Substitutions in a nanobody against a cyclic nucleotide-binding domain

The target was a cyclic nucleotide-binding domain-containing protein, or possibly one domain of it. The site combined a helical stretch at its N-terminus, a neighbouring patch of strands and loops, and helices from later in the chain. The binder was a 124-residue nanobody, numbered here sequentially rather than by an antibody scheme.

Target sequence: MQSFFETVIHISPLSAESQEKLAAVMQYHEFEKGHILVKPGAVCNYLYFIEQGLSRTFYFKDDKDITDWISAENSFAVSIISFITRKPDRRGIELLEPSVLYSLHYNDLEKLCYEHHDIERLMRQLISMGMVQLQQKLDDLHFETAVNRYHTLLTTNPSFLQRVPLGMIASYLGITQETLSRIRAN

Starting nanobody: QVQLQESGGGLVQTGGSLRLSCKASGRTFSDFNMAWSRQAPGKQREFVASINPDGDSTYYSGSVKGRFTVSRDNAKETVYLQMNDLKPEDSAVYYCAAREFRGFFSDAPRIEYWGRGTQVTVSS

This is the structural model for those sequences.
């Protein structure tokens, strides 16, 4: 749990009591590569924290597998539309590596938010940061070249090519695998 | 780039107190979580304590909770570890770390900077 609490206190302050309350409802998981955390079309009932491993958020468009997002160590994985709206969404979540996770059930989080203002502030900050990141991703797709998106990825994530299949990388960057192969050859 | 330099280690008797300091330089100190870890001979490095950028939230390992206090002075770019009621099990090299949060849906590992360590020895 150390990585989880280091991450969340960076986002928003938590009292020792609130830390204990969160720890009491967190569930530990070890899963194999390829495990499906959220099936496409299901309701996402958990917020997941990745202590070790890697996940992708994906959906199908015209029978094509689209990688929407990738989450690494010390970050969160969630089907955010489904988790917030409490309704099914097209997005699934798959583990790309053997992974160590903690999960927080939606109902437990809602109860703790009612009871503890600092936990509610944390959840607001987490969602706000997620919204900023989604806007930045949209801006990158609209305003950056594919070459620049790829080179930015290599600079920030040098091990990414060893961890993620090329087809998923291309989809994540919003380009075809053929286009990615050409960029990499140059 | 961040350089970290620990100080304040030494020899102390069981039940005693010691205050470690870690001076940072290079990048904006106030953007980082600061942390303390320790490593005893033949053991893996273990987490001790962490403090957020503003200094208003902390997290402790169970083994030190209630005995150790982490604090920071952002104007001096320094993080502190006040260690009270020291036990022989606390003997280790203590390392300071600076950790950068990468966002809610981060696709990249957290960046960490480490100091060189300072020795703490607790005698019986």
């Amino acid at each position: 749990m150390q990585s989880f609490f280091e991450t969340v206190i960076h986002i928003s302050p938590l009292s020792a009591e609130s830390q204990e309350k969160l720890a009491a409802v967190m569930q530990y998981h070890e899963f194999e590569k390829g495990h499906i955390l959220v099936k496409p079309g299901a309701v996402c009932n958990y917020l997941y924290f990745i202590e070790q491993g890697l996940s992708r958020t994906f959906y199908f468009k015209d029978d094509k597998d689209i990688t929407d997002w990738i989450s690494a160590e010390n970050s969160f994985a969630v089907s955010i539309i489904s988790f917030i709206t409490r309704k099914p969404d097209r997005r699934g979540i798959e583990l790309l590596e053997p992974s160590v996770l903690y999960s927080l059930h939606y109902n437990d989080l809602e109860k703790l938010c009612y009871e503890h203002h600092d936990i509610e502030r944390l959840m607001r900050q987490l969602i706000s940061m997620g919204m900023v990141q989604l806007q930045q991703k949209l801006d990158d797709l609209h305003f950056e070249t594919a070459v620049n998106r790829y080179h930015t990825l290599l600079t920030t994530n040098p091990s990414f090519l060893q961890r993620v299949p090329l087809g998923m990388i291309a989809s994540y960057l919003g380009i075809t695998q053929e286009t990615l192969s050409r960029i990499r050859a140059n | 780039q961040v350089q970290l330099q620990e100080s304040g280690g030494g020899l102390v008797q069981t039940g005693g107190s010691l205050r470690l300091s870690c001076k940072a330089s290079g990048r904006t100190f106030s953007d980082f979580n600061m942390a303390w870890s320790r490593q005893a001979p033949g053991k893996q490095r273990e987490f001790v304590a962490s403090i957020n950028p503003d200094g208003d939230s902390t997290y402790y390992s169970g083994s030190v909770k209630g005995r150790f206090t982490v604090s920071r002075d952002n104007a001096k770019e320094t993080v502190y570890l006040q260690m009270n009621d020291l036990k022989p099990e606390d003997s280790a090299v203590y390392y300071c770390a600076a950790r950068e949060f990468r966002g809610f849906f981060s696709d990249a590992p957290r960046i960490e900077y480490w100091g060189r360590g300072t020795q703490v020895t607790v005698s019986s």

Every structure and binding change below came from computer prediction, and nothing was measured. In the starting model, the nanobody's CDR1 and CDR2 lay along target E6, I9, H10 and P13, while CDR3 reached across to target W69, F76, M129 and N157. Each design was built on the running best and compared with it.

1. S50T in CDR2, with R99F and D107T in CDR3, looked very damaging to predicted binding. Binder S50 had hydrogen-bonded to target E6, R99 had formed a salt bridge with it, and D107 had hydrogen-bonded to target N157 and Y172. The variant could not be placed reliably, so its contacts were unknown. Removing the positive partner of E6 was a plausible cause, though not an isolated one. The starting nanobody stayed.

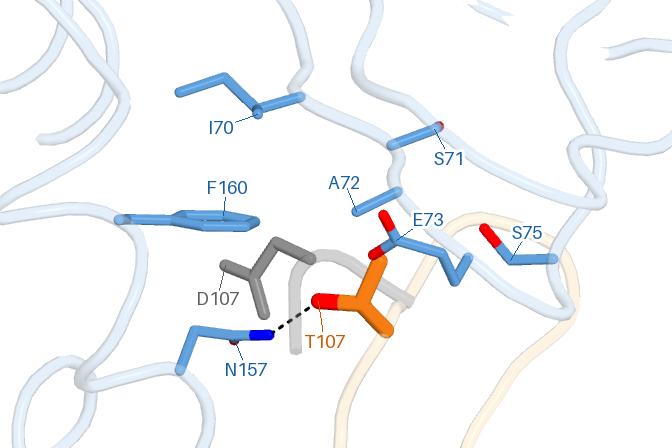
D107T near target A72, N157 and F160, with the old side chain gray, the new one orange and target residues blue. Here and below, any dashes link polar atoms that lie close in one sampled model; the discussion ignores those that don't recur across predictions.

2. The model estimated that A35S in CDR1, with F104I and A108G in CDR3, boosted binding. Binder I104 kept the phenylalanine's backbone bond to target F76 and its packing against F76, L126 and M129, and added I11, suggesting that a branched aliphatic group suited this greasy patch. G108 bonded through its backbone to target N74, where alanine had bonded to N157. Position 35 only grazed target E6 either way. All three were carried forward, with the credit undivided.

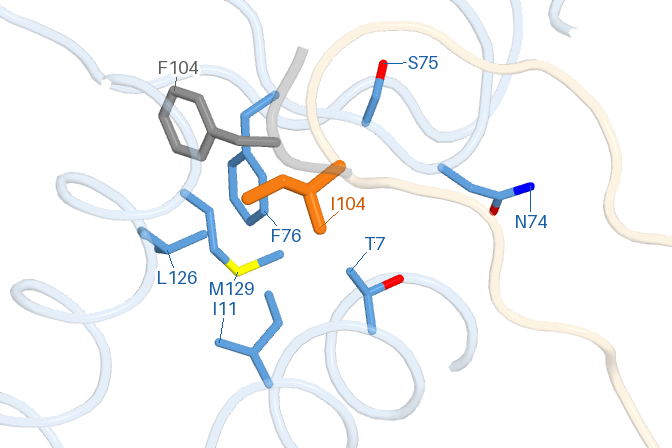
F104I among target I11, F76, L126 and M129.

3. The variant with D31R in CDR1 and D56E and Y59F in CDR2 was predicted to bind far less tightly than the running best. Binder D31 had only brushed target H10, D56 had rested against P13, and Y59 against Q2 and F5. No dependable complex emerged. The old contacts did not reveal whether the charge reversal, the longer acid or the missing hydroxyl mattered, and all three were dropped.

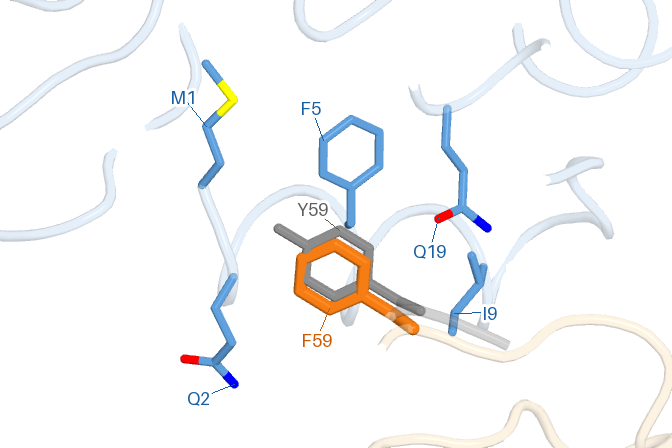
Y59F beside target Q2, F5 and I9.

4. G103N and F105Y, both in CDR3, seemed to hurt predicted binding badly. Binder F105 had nestled among target W69, F76, M129, G130 and Q133. Tyrosine lost W69, F76 and G130 and hydrogen-bonded to the backbone of target L126, as though its hydroxyl had drawn the ring out of place. Position 103 traded a faint contact with target N74 for one with T156, and binder residues 107 to 109 lost contacts too. Either substitution could have shifted the loop, and neither was kept.

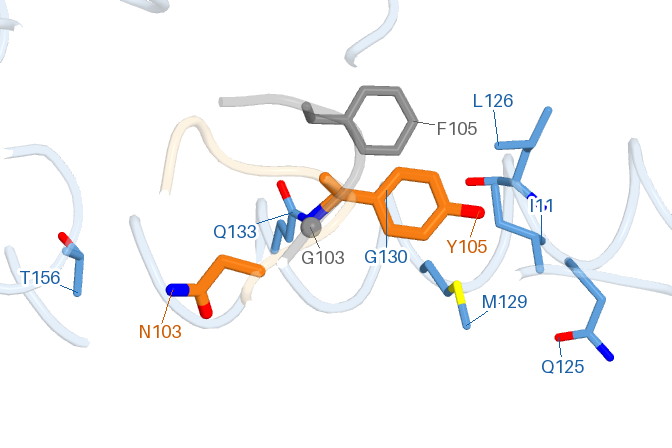
F105Y and G103N with target L126, M129, Q133 and T156.

5. By the model's estimate, S50R and Y59W in CDR2, with F105Y in CDR3, greatly diminished binding. These enlarged the binder's serine against target E6, its tyrosine against target Q2 and F5, and its phenylalanine against target W69 and F76. Arginine might have complemented E6 in charge, but no trustworthy arrangement was found. Crowding was one possible reason, and the running best stood.

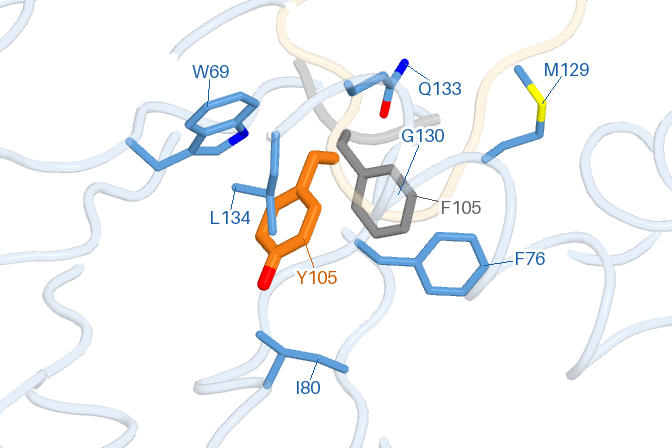
F105Y near target W69, F76, M129 and Q133.

6. With D56G in CDR2 and R102N in CDR3, the nanobody was expected to bind much less tightly. Binder D56 had leaned on target P13, while R102 had no consistent partner. The variant's position on the target was uncertain, and such sparse earlier contacts did not explain so large a drop. Both were discarded.

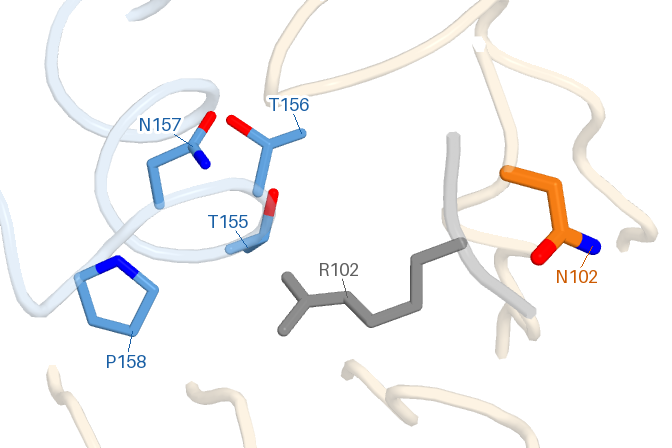
R102N near target T156, N157 and P158.

7. P53A in CDR2, with D107Q and G108S in CDR3, appeared to hurt modelled binding. Alanine gave up the proline's packing on target H10. Binder Q107 still reached target N157, now through its backbone, and lay against F160. S108 lost the glycine's backbone bond to target N74, and neighbouring P109 came off target E73. Losses in both loops probably outweighed the new packing, and the design was set aside.

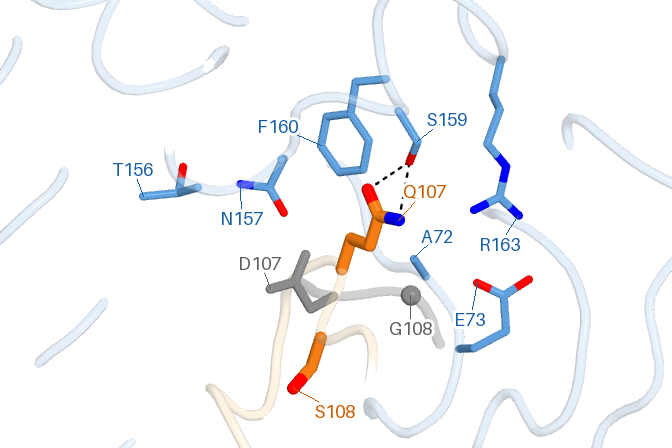
D107Q and G108S near target E73, N157 and F160.

8. The model estimated a steep loss of binding for S50N in CDR2 with R99N and R110P in CDR3. Binder S50 and R99 had both held target E6, and R110 had hydrogen-bonded to target T7 and lain against N74. No credible complex was predicted. Removing two arginines near an acidic residue was a likely problem, and proline may also have strained the loop. None was kept.

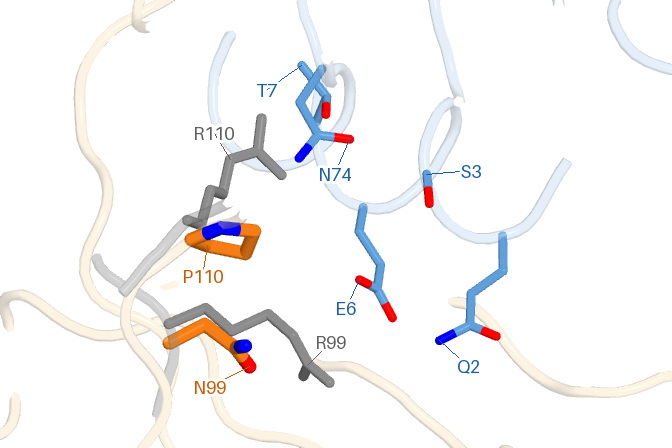
R110P and R99N near target E6, T7 and N74.

9. The variant carrying S35I in CDR1, S57T in CDR2 and F105Y in CDR3 was computed to bind far more weakly. Binder S35 had been at the fringe of target E6, S57 had met target I9, P13 and L14, and F105 had occupied the patch around target W69. The model could not settle on a placement, and the design was dropped. Tyrosine at 105 had now accompanied three large losses, which was suspicious, but it had never appeared alone.

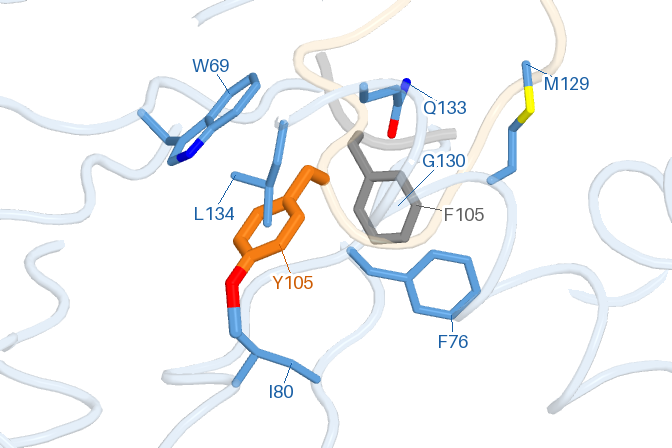
F105Y with target W69, F76, G130 and Q133.

10. N33V in CDR1 seemed to help predicted binding. The binder's asparagine had hydrogen-bonded to target H10 and the backbone of E6, whereas valine simply packed against both. Binder Y59 also lost its contact with target Q2. As a lone substitution, this suggested that nonpolar contact with the helix was worth more here than those hydrogen bonds, perhaps because burying an amide means stripping away its water. V33 joined the running best.

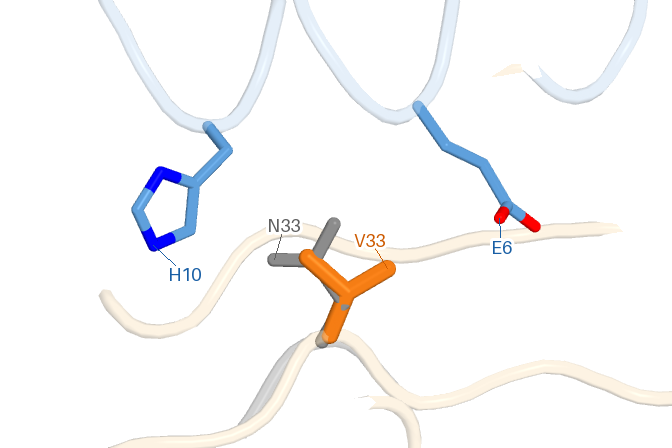
N33V against target E6 and H10.

11. Our model estimated that N52F and Y59W in CDR2, with G108E in CDR3, sharply diminished binding. Binder N52 had hydrogen-bonded to the backbone of target I9, Y59 had packed against F5, and G108 had made backbone bonds with E73 and N74. The new contacts could not be read with confidence. Phenylalanine could not replace the asparagine's side-chain bond, and glutamate may have been repelled by target E73. The running best stayed.

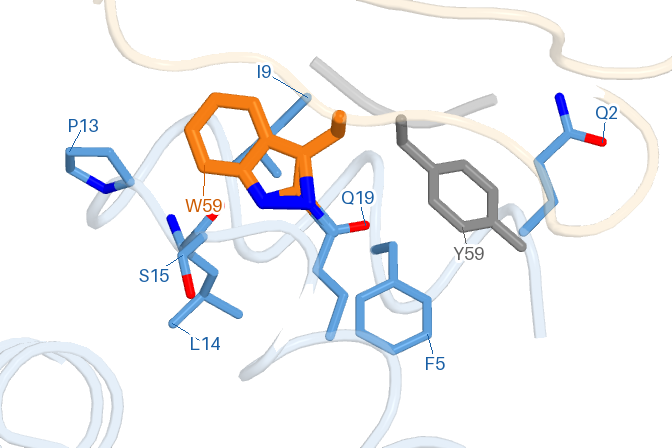
Y59W near target F5, I9 and Q19.

12. The F101Y variant, changed only in CDR3, was predicted to bind less tightly than the running best. Binder F101 had packed against target E6, T7 and H10. Tyrosine kept T7 and H10 and gained a hydrogen bond to T7, but lost E6. The bond apparently did not repay the cost of fitting a polar hydroxyl against this helix, so phenylalanine remained.

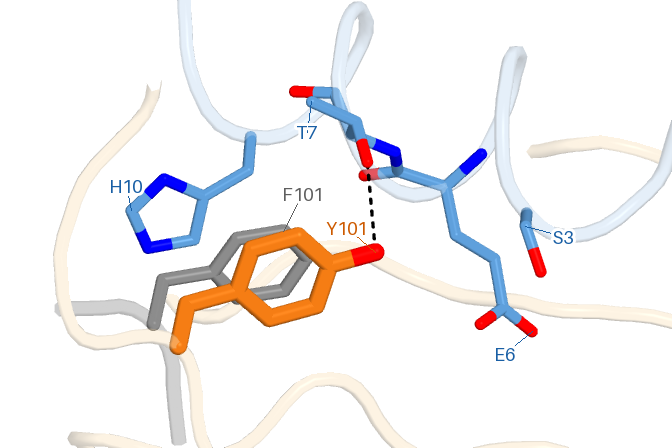
F101Y beside target E6, T7 and H10.

13. S35H in CDR1, with R102S and S106H in CDR3, looked strongly unfavorable for predicted binding. Binder R102, which by now hydrogen-bonded to the backbone of target T156, lost that link as serine. S106 had skimmed target I70, S71, A72, S75 and N157, while histidine found no steady partner. H35 only grazed target Q2 and E6. Lost reach at 102 and extra bulk elsewhere could each have contributed, and none was retained.

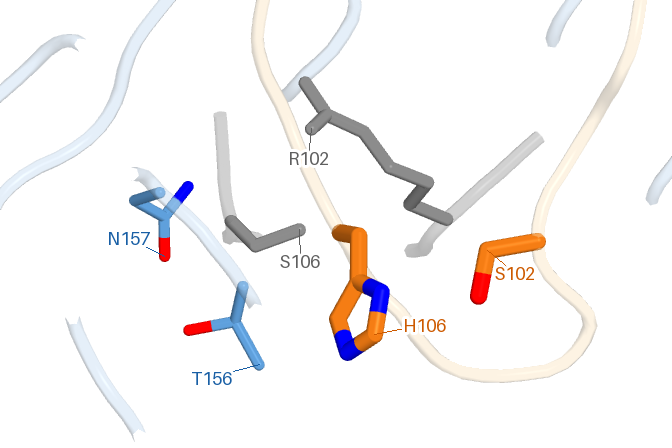
S106H and R102S near target T156 and N157.

14. According to the model, V33L in CDR1 and D107S in CDR3 boosted binding. Binder L33 packed against target E6 and I9, where valine had met E6 and H10. D107 had rested on target A72 and F160, whereas serine settled against N74 and S75, bonding to the backbone of N74 and, through its own backbone, to N157. Binder F101 traded target T7 for I11 and M129. Better nonpolar packing and one less acid near target E73 were both plausible reasons. The pair was carried forward.

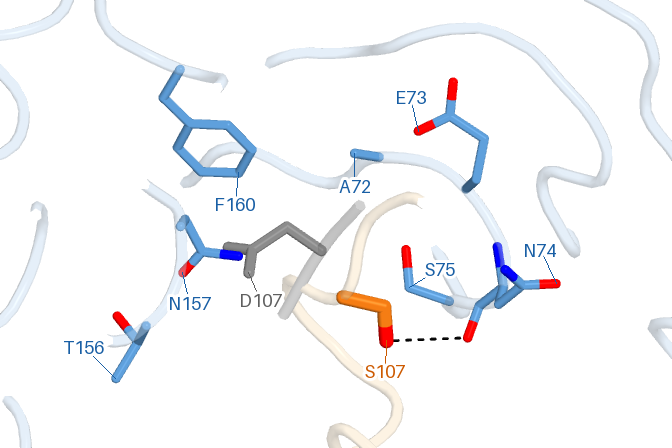
D107S among target E73, N74, S75 and N157.

15. A nanobody with S50D in CDR2 and I104P and S107Q in CDR3 was expected to bind much less tightly. Binder D50 hydrogen-bonded to target Q2 instead of E6 and put a negative charge beside that glutamate. P104 kept the backbone bond to target F76 but no longer packed against F76 or I11, and binder F101 and F105 both lost target M129. Q107 preserved the serine's contacts, so charge repulsion and poorer packing were the likelier causes. The design was dropped.

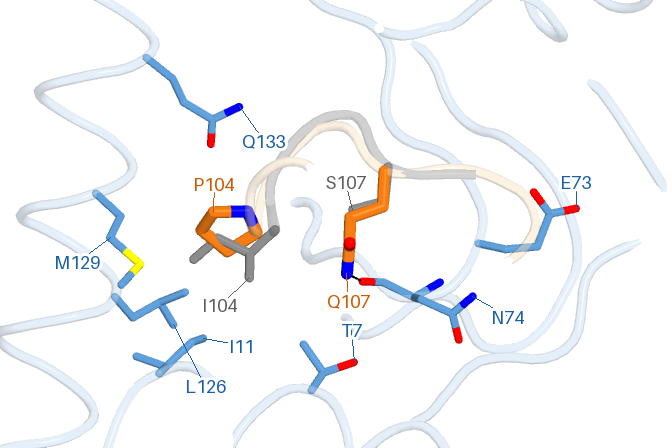
I104P and S107Q with target I11, N74, L126 and M129.

16. L33N in CDR1, P53K in CDR2 and S107D in CDR3 seemed to hurt modelled binding severely. Binder N33 hydrogen-bonded to target H10 but gave up the leucine's packing on E6 and I9. K53 lay against H10 as proline had. D107 lost the serine's bonds to target N74 and N157, and binder F101 and I104 lost nonpolar contacts. The result fitted the earlier gains at 33 and 107, although the lysine prevented a clean comparison. None was kept.

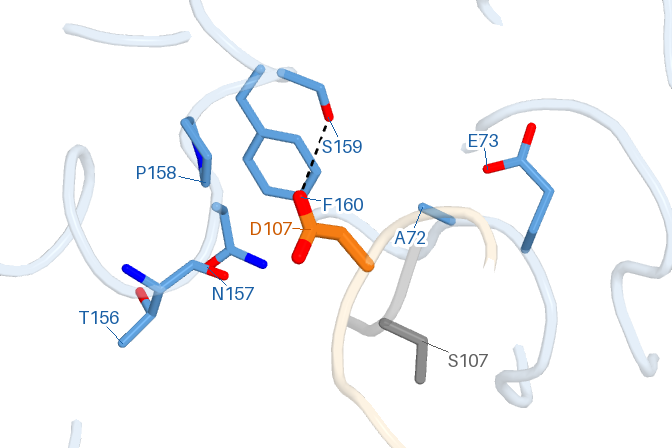
S107D near target A72, E73, N157 and F160.

17. The model estimated that S57G in CDR2 left binding about unchanged. The binder's serine had packed against target I9 and P13 and hydrogen-bonded to the backbone of L14, while glycine merely brushed I9 and P13. A few contacts shifted elsewhere as well. The serine's interactions apparently added little on balance, but with no gain from the substitution, S57 stayed.

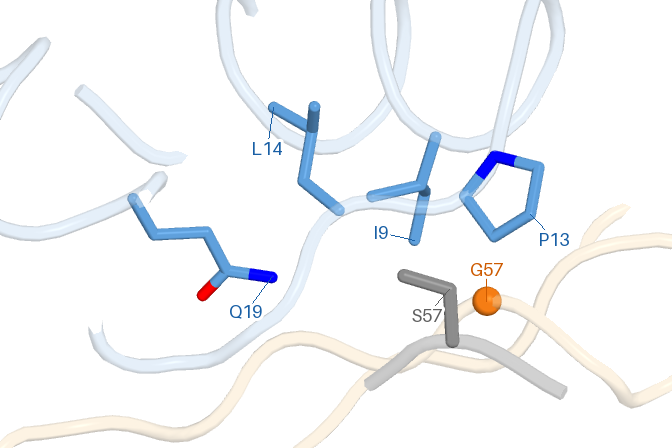
S57G near target I9, P13 and L14.

18. The G108N variant in CDR3 was predicted to bind less tightly than the running best. Binder N108 kept the backbone bonds to target E73 and N74 and added packing on N74. Farther off, binder L33 and F101 gained helix contacts, but R102 lost target T156, I104 lost its packing on F76, and F105 lost M129. The local contacts did not explain the drop, though a side chain here may have nudged the whole loop. Glycine stayed.

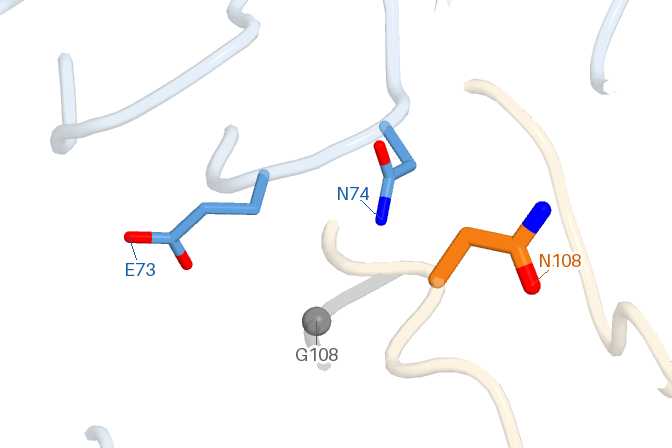
G108N beside target E73 and N74, with the old binder laid onto the new pose.

The best overall was design 14, which differed from the start by N33L, A35S, F104I, D107S and A108G. Its interface was modelled with confidence, and its predicted binding was far better than the starting nanobody's.

Final nanobody: QVQLQESGGGLVQTGGSLRLSCKASGRTFSDFLMSWSRQAPGKQREFVASINPDGDSTYYSGSVKGRFTVSRDNAKETVYLQMNDLKPEDSAVYYCAAREFRGIFSSGPRIEYWGRGTQVTVSS

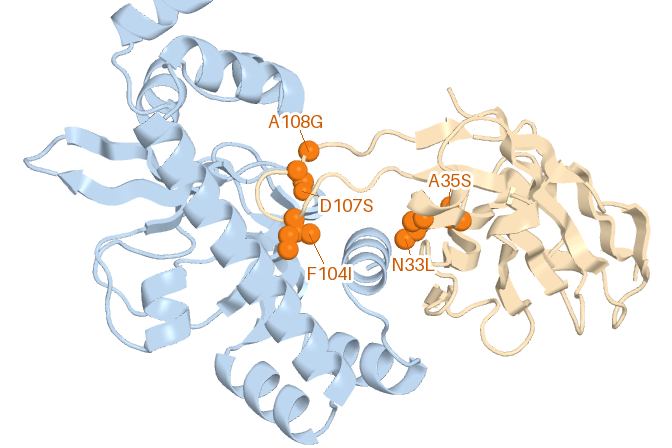
The whole final complex, with the target pale blue, the binder pale orange and side chains that differ from the start as orange spheres.

Along the target's N-terminal helix, the predictions favored an aliphatic residue at binder position 33 and phenylalanine over tyrosine at 101. Target E6 was held by binder S50, R99 and R110, which argued for a small hydrogen-bond donor and positive charges there, although these were only ever changed alongside other substitutions. Binder S57 appeared dispensable.

The target's nonpolar patch of I11, W69, F76, L126 and M129 was best served by binder I104 and F105, helped by F101. Along target A72 to S75, the predictions favored small residues that let the backbone make hydrogen bonds: binder S106, S107 and G108.

The clearest things to avoid, from single substitutions, were asparagine at binder 33 or 108 and tyrosine at 101. Combined designs also cautioned against acids near target E6 or E73, proline at binder 104, tyrosine at 105, and bulky replacements in CDR2.